The surface covered by this binder is a stretch of beta sheet and its adjoining loops, where hydrophobic side chains lie among acidic and basic ones. It belongs to the [ribosomal protein bS18]-alanine N-acetyltransferase of Acetobacter, and the binder was a 72-residue minibinder. Nothing was tested at the bench: all structures and effects on binding were computed.

Target sequence: MTVHVQEASVVYAPLLANIHTQCFGAGAQWDEAAIMALLSSPGVQAGLVMVKDQPAGFIMLRSVVDEAEVLTICILPEYRKRGLAQRLLAWCIQVGQHNGMQNLFLEVSVNNQSARALYEKQGFEKLGLRKKYYEDGSDALVLGRSCQAVSP

Starting binder: MRVLSREEIRELIRRVYDEYETDVDFDEFEEEALEVLRRPGRFAFYDEDEVSHYIELLLYRAMLRAAAERRA

Predicted starting complex, target first:
Amino acid sequence: MTVHVQEASVVYAPLLANIHTQCFGAGAQWDEAAIMALLSSPGVQAGLVMVKDQPAGFIMLRSVVDEAEVLTICILPEYRKRGLAQRLLAWCIQVGQHNGMQNLFLEVSVNNQSARALYEKQGFEKLGLRKKYYEDGSDALVLGRSCQAVSP
Amino acid sequence: MRVLSREEIRELIRRVYDEYETDVDFDEFEEEALEVLRRPGRFAFYDEDEVSHYIELLLYRAMLRAAAERRA
């Protein structure tokens, strides 16, 4: 119903770690210390999506010079398929625009068809393939889009 | 903090590039990346991991440019 995205500072690290733990398997989870370190790094920002004042997911990006990369995006299982990932991506693109970034990049498992479809609808295109990127030996698709409005 | 040598940077560029399947030409990418990375007044790099991460983003930018050229 009421959905908004707010920037999450380092004080949110425990909450973000809790969300991440519920979204990823044991080998892929980021603990609180890892999230604190990332949020303390130059150019790292996080957006927390709230549904009726309840945290539902987050996105994290890193901006380096003039390019940005999504480091992670996750939505709690009970909040999935409600357009919340789209809201986080929109926020992330707006942050990239504000920071003067040219492009936004991400990696996604070749096997994650629903995420790939979402990214394509959001203007991301396939750029290349990162071989054996995931622990299960599967490849990652490299996707990217402009942060800036390029249509005339 | 230390400044990586030109040879060390070239080795990182190859290592990063070899992780990908891409239409981007290696020699063209290497030349562009070296030009960007040898501008010491613009970037401070503390270790190989930081440099490698930026090389990845430079490769992604080259990939995006190649994709845009195919659409044109």

The binder's helix 3 lay across the sheet, while the end of helix 1 and the following loop made backbone hydrogen bonds to target Leu129 and Lys131. Every mutation was in the binder, and each mutant was compared with its parent, the best design at that point.

The first mutant combined p.Glu19Arg in helix 1, p.Tyr20Thr in the following loop and p.Leu57Ala in helix 3. Basically, these pushed predicted binding downward. Arg19 replaced a salt bridge to target Arg130 with a like charge, Thr20 lost a hydrogen bond to that arginine and packing on target Val142, and Ala57 no longer reached target Val64 or Glu69. Repulsion and lost packing could both have contributed.

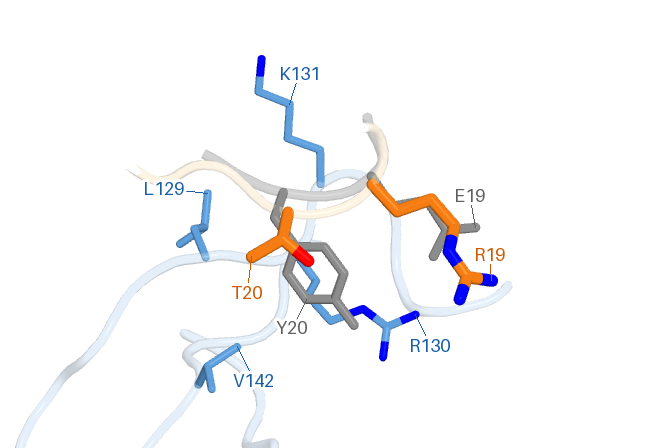
Close-up of p.Tyr20Thr and p.Glu19Arg, with old side chains gray, new ones orange, and target Leu129, Arg130, Lys131 and Val142 blue. These views use one predicted model apiece and draw its polar contacts as dashes; the text counts only contacts that most of the models share.

The predicted effect of p.Phe43Tyr in a loop, with p.Tyr54Val, p.Glu56Lys and p.Tyr60Glu in helix 3, was much weaker binding. Positions 43 and 54 both let go of target Val65. Lys56 gained salt bridges to target Glu69 and Glu107 but sat beside target Arg130, its former partner, while Glu60 brought a negative charge up to target Glu107. The new bridges apparently could not offset all this.

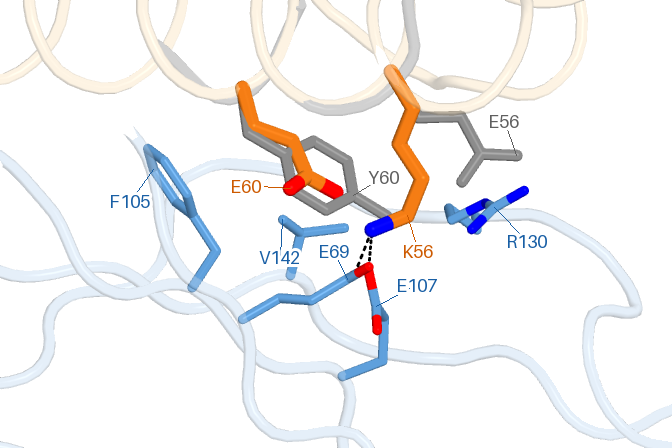
Mutations p.Tyr60Glu and p.Glu56Lys with target Glu69, Glu107 and Arg130.

For p.Tyr60Lys, p.Leu64Lys and p.Arg70Gln, all in helix 3, the affinity prediction came back flat. Lys60 formed salt bridges with target Glu69 and Glu107 and still lay against target Phe105 and Val142, though close to positive target Arg130. Lys64 exchanged target Phe105 and Glu125 for Arg145, and position 70 stayed off the interface.

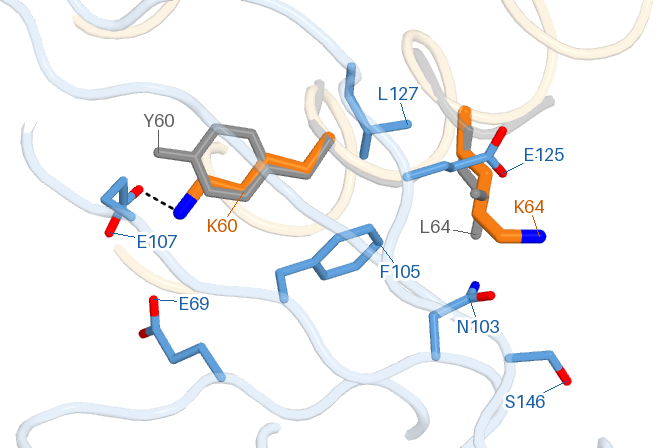
Mutations p.Tyr60Lys and p.Leu64Lys with target Glu69, Phe105, Glu107 and Leu127.

Basically, p.Glu19Met with p.Tyr60Lys and p.Leu64Lys left predicted binding about where it was. The lysines found the same salt bridges and packing partners as before. Met19 gave up the salt bridge to target Arg130 but retained its backbone hydrogen bond to target Lys131, which needs no particular side chain.

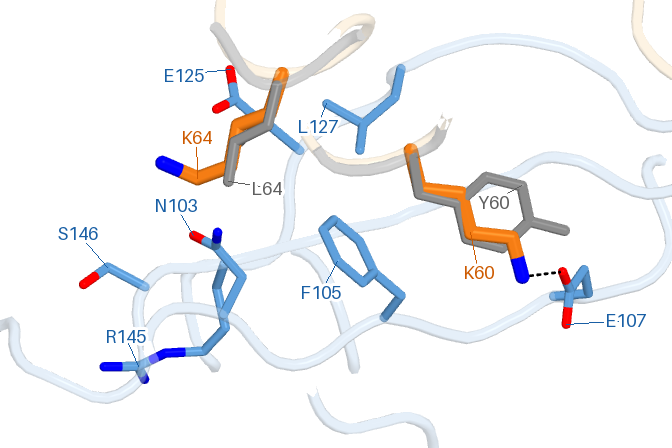
Mutations p.Leu64Lys and p.Tyr60Lys with target Asn103, Glu107, Leu127 and Arg145.

The expected effect of p.Tyr20Leu, with p.His53Ser and p.Ala67Lys in helix 3, was binding neither stronger nor weaker. Leu20 kept only its packing on target Arg130, and binder Asp18 and Glu19 lost their polar links to the target. Ser53 hydrogen-bonded to target Arg62, where histidine had packed, and Lys67 reached target Glu125 and the backbone of Lys126. Gains and losses may have cancelled.

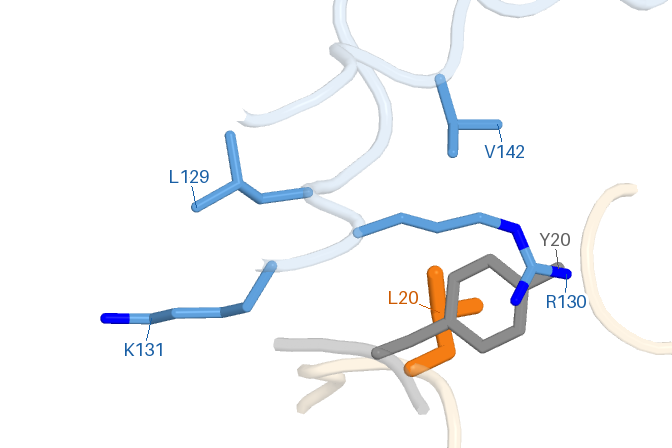
Mutation p.Tyr20Leu with target Arg130 and Val142.

For p.Glu19Leu, p.Tyr60Lys, p.Ala67Val and the C-terminal p.Ala72Gln, the affinity prediction went up, and this mutant became the parent. Leu19 rested against target Arg130 in place of a salt bridge. Lys60 turned tyrosine's hydrogen bond to target Glu107 into a salt bridge, Val67 settled on target Leu127, which alanine had only grazed, and Gln72 made no lasting contact. Lys60 had already appeared without a net gain, so the added hydrophobic packing may have mattered, but no mutation was isolated.

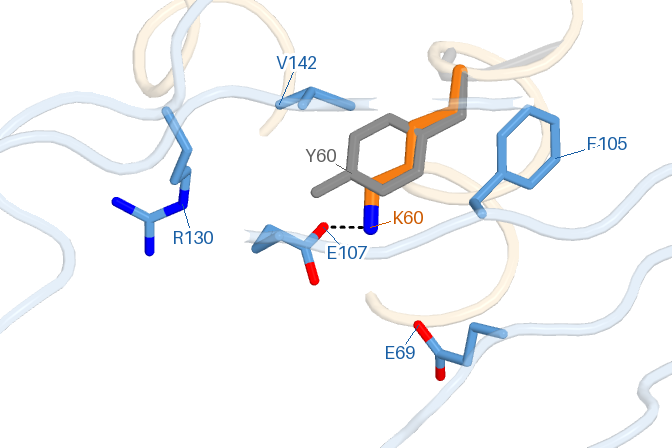
Mutation p.Tyr60Lys with target Glu69, Phe105, Glu107 and Val142.

On this parent, p.Leu64Lys alone pushed modelled binding basically nowhere. Lysine lost leucine's contact with target Phe105, added a hydrogen bond to target Asn103, and kept the packing on target Asn103, Leu127 and Arg145. Its long hydrocarbon stem probably did much of leucine's job.

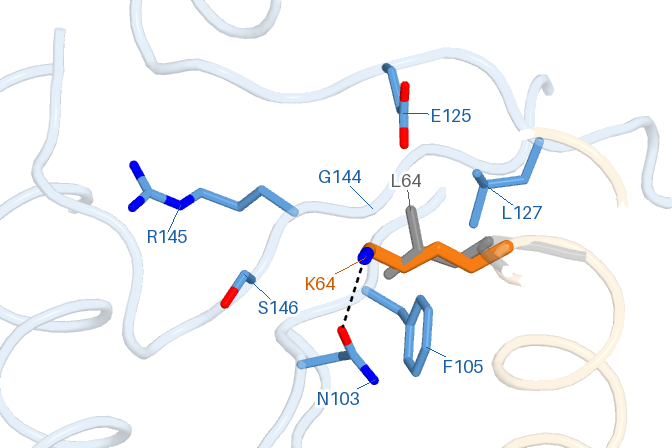
Mutation p.Leu64Lys with target Asn103, Phe105, Leu127 and Arg145.

The predicted effect of p.Leu37Ala, in helix 2, was no real change in binding. That fit its location, since neither side chain had a steady contact with the target.

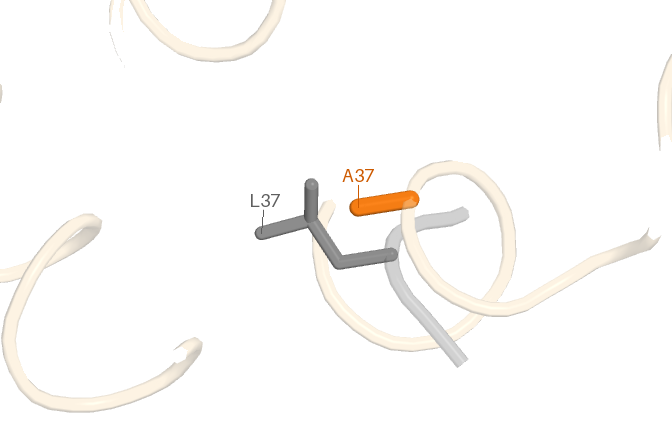
Mutation p.Leu37Ala, with no target residue near enough to draw.

With p.Glu21Leu, in the loop after helix 1, computed affinity stayed level. Leucine lost the packing against target Lys131 but preserved both the packing and the backbone hydrogen bond with target Leu129, suggesting that this position worked largely through its main chain.

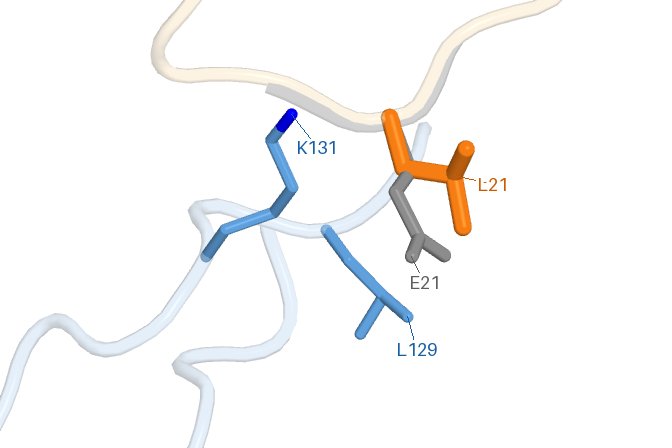
Mutation p.Glu21Leu with target Leu129 and Lys131.

Together, p.Glu21Asn, p.Glu56Trp, p.Leu57Val and p.Lys60His pushed predicted binding far downward. The binder could not be placed reliably, so there were no new contacts to interpret. In the parent, Leu57 and Lys60 had covered the middle of the sheet, including target Glu69, Phe105 and Glu107. Shortening both beside a bulky new tryptophan may have spoiled that fit.

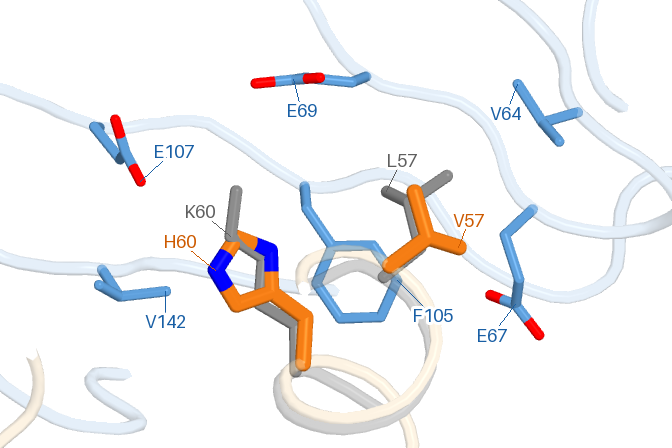
Mutations p.Lys60His and p.Leu57Val with target Val64, Glu69, Phe105 and Glu107.

The expected effect of p.Phe43Tyr, p.His53Phe and p.Leu64Lys was stronger binding, and all three were carried forward. Tyr43 picked up target Val65. His53 had hydrogen-bonded to target Glu69, whereas the larger, nonpolar Phe53 spread over target Arg62, Val64, Glu69 and Leu71. Lys64 again lost target Phe105. Since it had been neutral alone, the gain probably came from one or both aromatic changes.

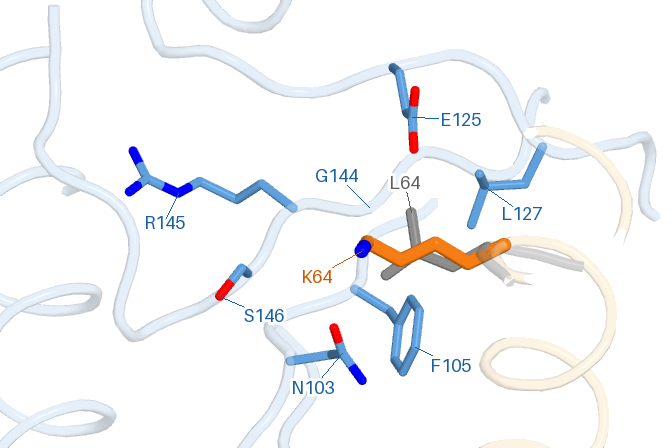
Mutation p.Leu64Lys with target Asn103, Leu127 and Arg145.

For p.Lys64Thr, the affinity prediction was about unchanged. Lysine had lain against target Asn103, Leu127 and Arg145, while threonine merely brushed target Asn103, Phe105 and Leu127. Close packing at position 64 evidently added little.

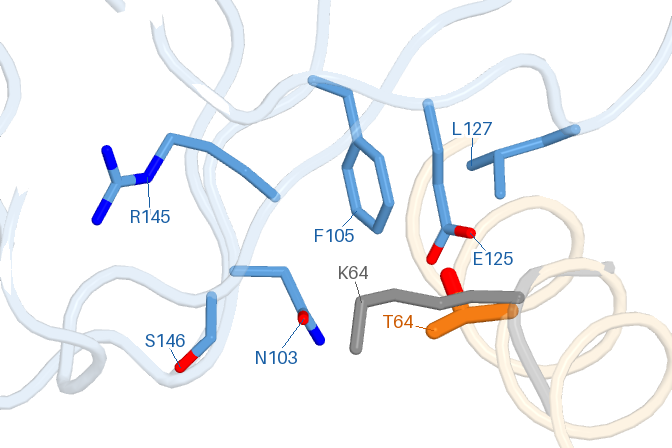
Mutation p.Lys64Thr with target Asn103, Phe105, Leu127 and Arg145.

Basically, p.Tyr54Lys, p.Lys64Ser and p.Arg71Lys, all in helix 3, drove predicted binding sharply downward. Tyr54 had covered target Val64 and Val65 and hydrogen-bonded to target Asp66, but lysine hardly reached Val64. Ser64 retained only target Leu127, and Lys71 kept the salt bridge to target Glu125. Given that position 64 had tolerated threonine, the lost tyrosine was the leading suspect.

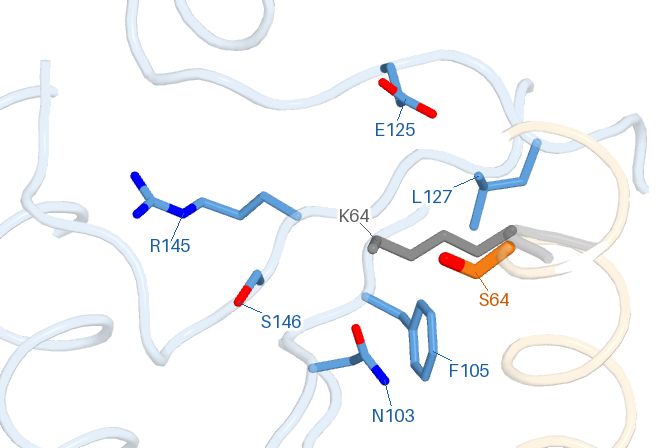
Mutation p.Lys64Ser with target Asn103, Leu127 and Arg145.

The predicted effect of p.Tyr46His, in the loop before helix 3, was stronger binding, making this mutant the parent. Both rings rested on target Pro42, so although the gain belonged to this one mutation, the contacts did not explain it.

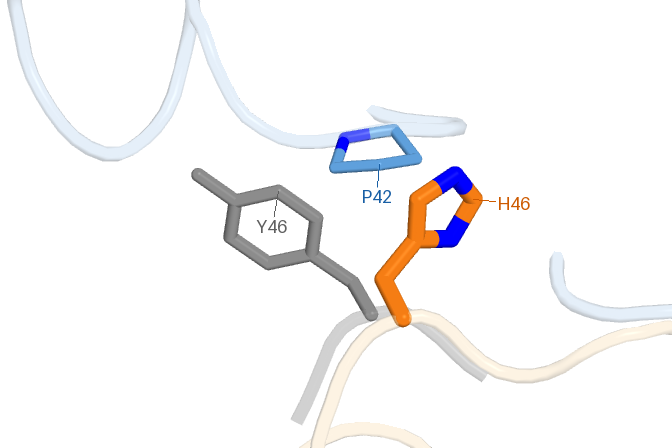
Mutation p.Tyr46His with target Pro42.

With p.Leu19Glu, p.Phe53Gln and p.Lys60Val, computed affinity came back far lower. Glu19 recovered its salt bridge to target Arg130. Gln53 hydrogen-bonded to target Arg62 but left target Val64 and Leu71, and binder Asp49 lost its bridge to that arginine. Val60 still touched target Phe105 and Val142 but had no charge to offer target Glu69 and Glu107. The losses at 53 and 60 plausibly outweighed the restored bridge.

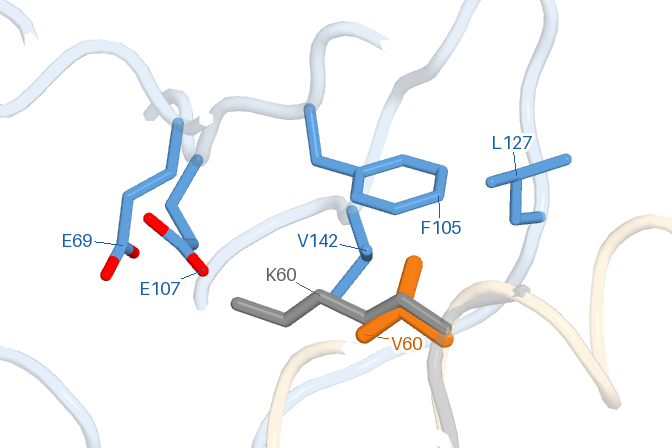
Mutation p.Lys60Val with target Glu69, Phe105, Glu107 and Val142.

The reversions p.His46Tyr, p.Lys60Tyr and p.Val67Ala pushed modelled binding a long way down. Tyr46 had no steady hold on target Pro42 this time, Tyr60 replaced the salt bridges with packing and a hydrogen bond at target Glu107, and Ala67 only skimmed target Leu127. This agreed with the earlier gains, without showing how much each position contributed.

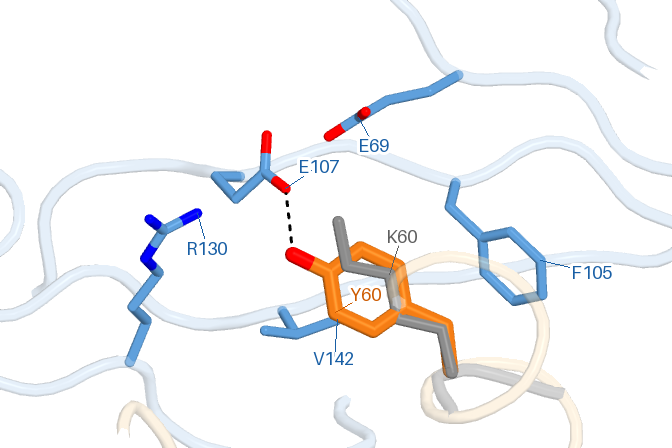
Mutation p.Lys60Tyr with target Glu69, Phe105, Glu107 and Val142.

The effect of p.Phe26Tyr in helix 2, p.Arg42Met in a loop, and p.Glu50Gln and p.Ser52Asp in helix 3 was predicted to be weaker binding. Met42 gained contact with target Val65 as binder Tyr43 lost it, and Gln50 sat more loosely on target Val64 than glutamate had. Positions 26 and 52 stayed off the target. Disturbed packing around the valines was one possible cause, though effects within the binder could not be excluded.

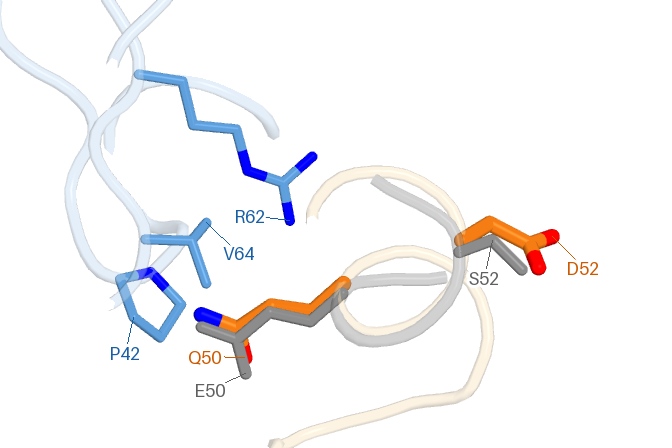
Mutations p.Glu50Gln and p.Ser52Asp with target Pro42, Arg62 and Val64.

For p.Arg61Trp, in helix 3, the affinity prediction went down. Arginine had formed salt bridges with target Asp66 and Glu67, while tryptophan made only glancing contact with target Glu67, Asn103 and Phe105. Binder Phe45 also slipped off target Val64. This acidic spot appeared to favor a positive charge over aromatic bulk.

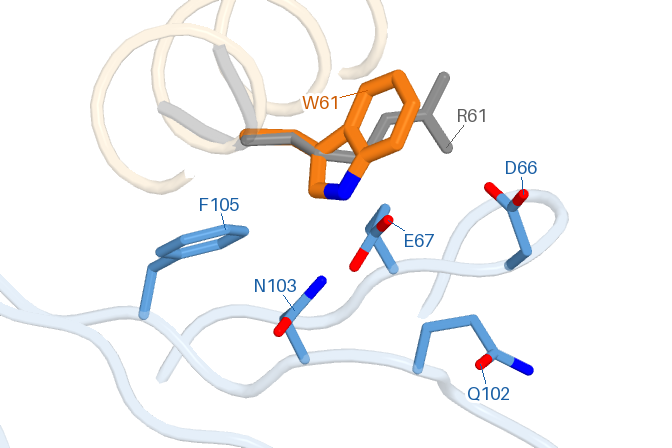
Mutation p.Arg61Trp with target Asp66, Glu67, Asn103 and Phe105.

The best design overall was therefore the parent established by p.Tyr46His, which also carried p.Glu19Leu, p.Phe43Tyr, p.His53Phe, p.Tyr60Lys, p.Leu64Lys, p.Ala67Val and p.Ala72Gln. It was predicted to bind far better than the starting design, with a confidently modelled interface.

Final binder: MRVLSREEIRELIRRVYDLYETDVDFDEFEEEALEVLRRPGRYAFHDEDEVSFYIELLLKRAMKRAVAERRQ

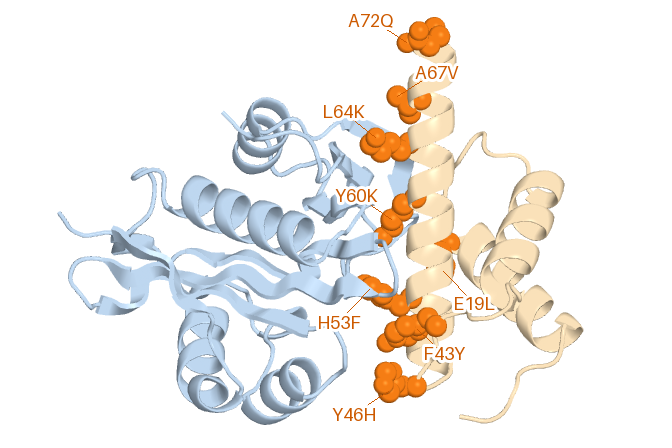
The whole final complex, with the target pale blue, the binder pale orange and side chains that differ from the start as orange spheres.

For this target, the predictions favored a helix that matched each patch along the sheet. That meant aromatic rings at binder positions 53 and 54, over target Val64, Val65 and Leu71. It meant lysine at 60, with its stem on target Phe105 and Val142 and its charge at target Glu69 and Glu107, and arginine at 61 for target Asp66 and Glu67. Valine at 67 suited target Leu127, and histidine at loop position 46 was preferred to tyrosine beside target Pro42. Of these, only 46 and 61 were tested singly, so the rest remained inferences from combined mutations.

Binder positions 19 and 21 supplied backbone hydrogen bonds with either acidic or hydrophobic side chains, and 64 accepted leucine, lysine or threonine. The predictions went against mutants that removed the ring at 54, shortened Leu57, took the positive charge from 60 or 61, or put a positive side chain at 19 or 56 beside target Arg130.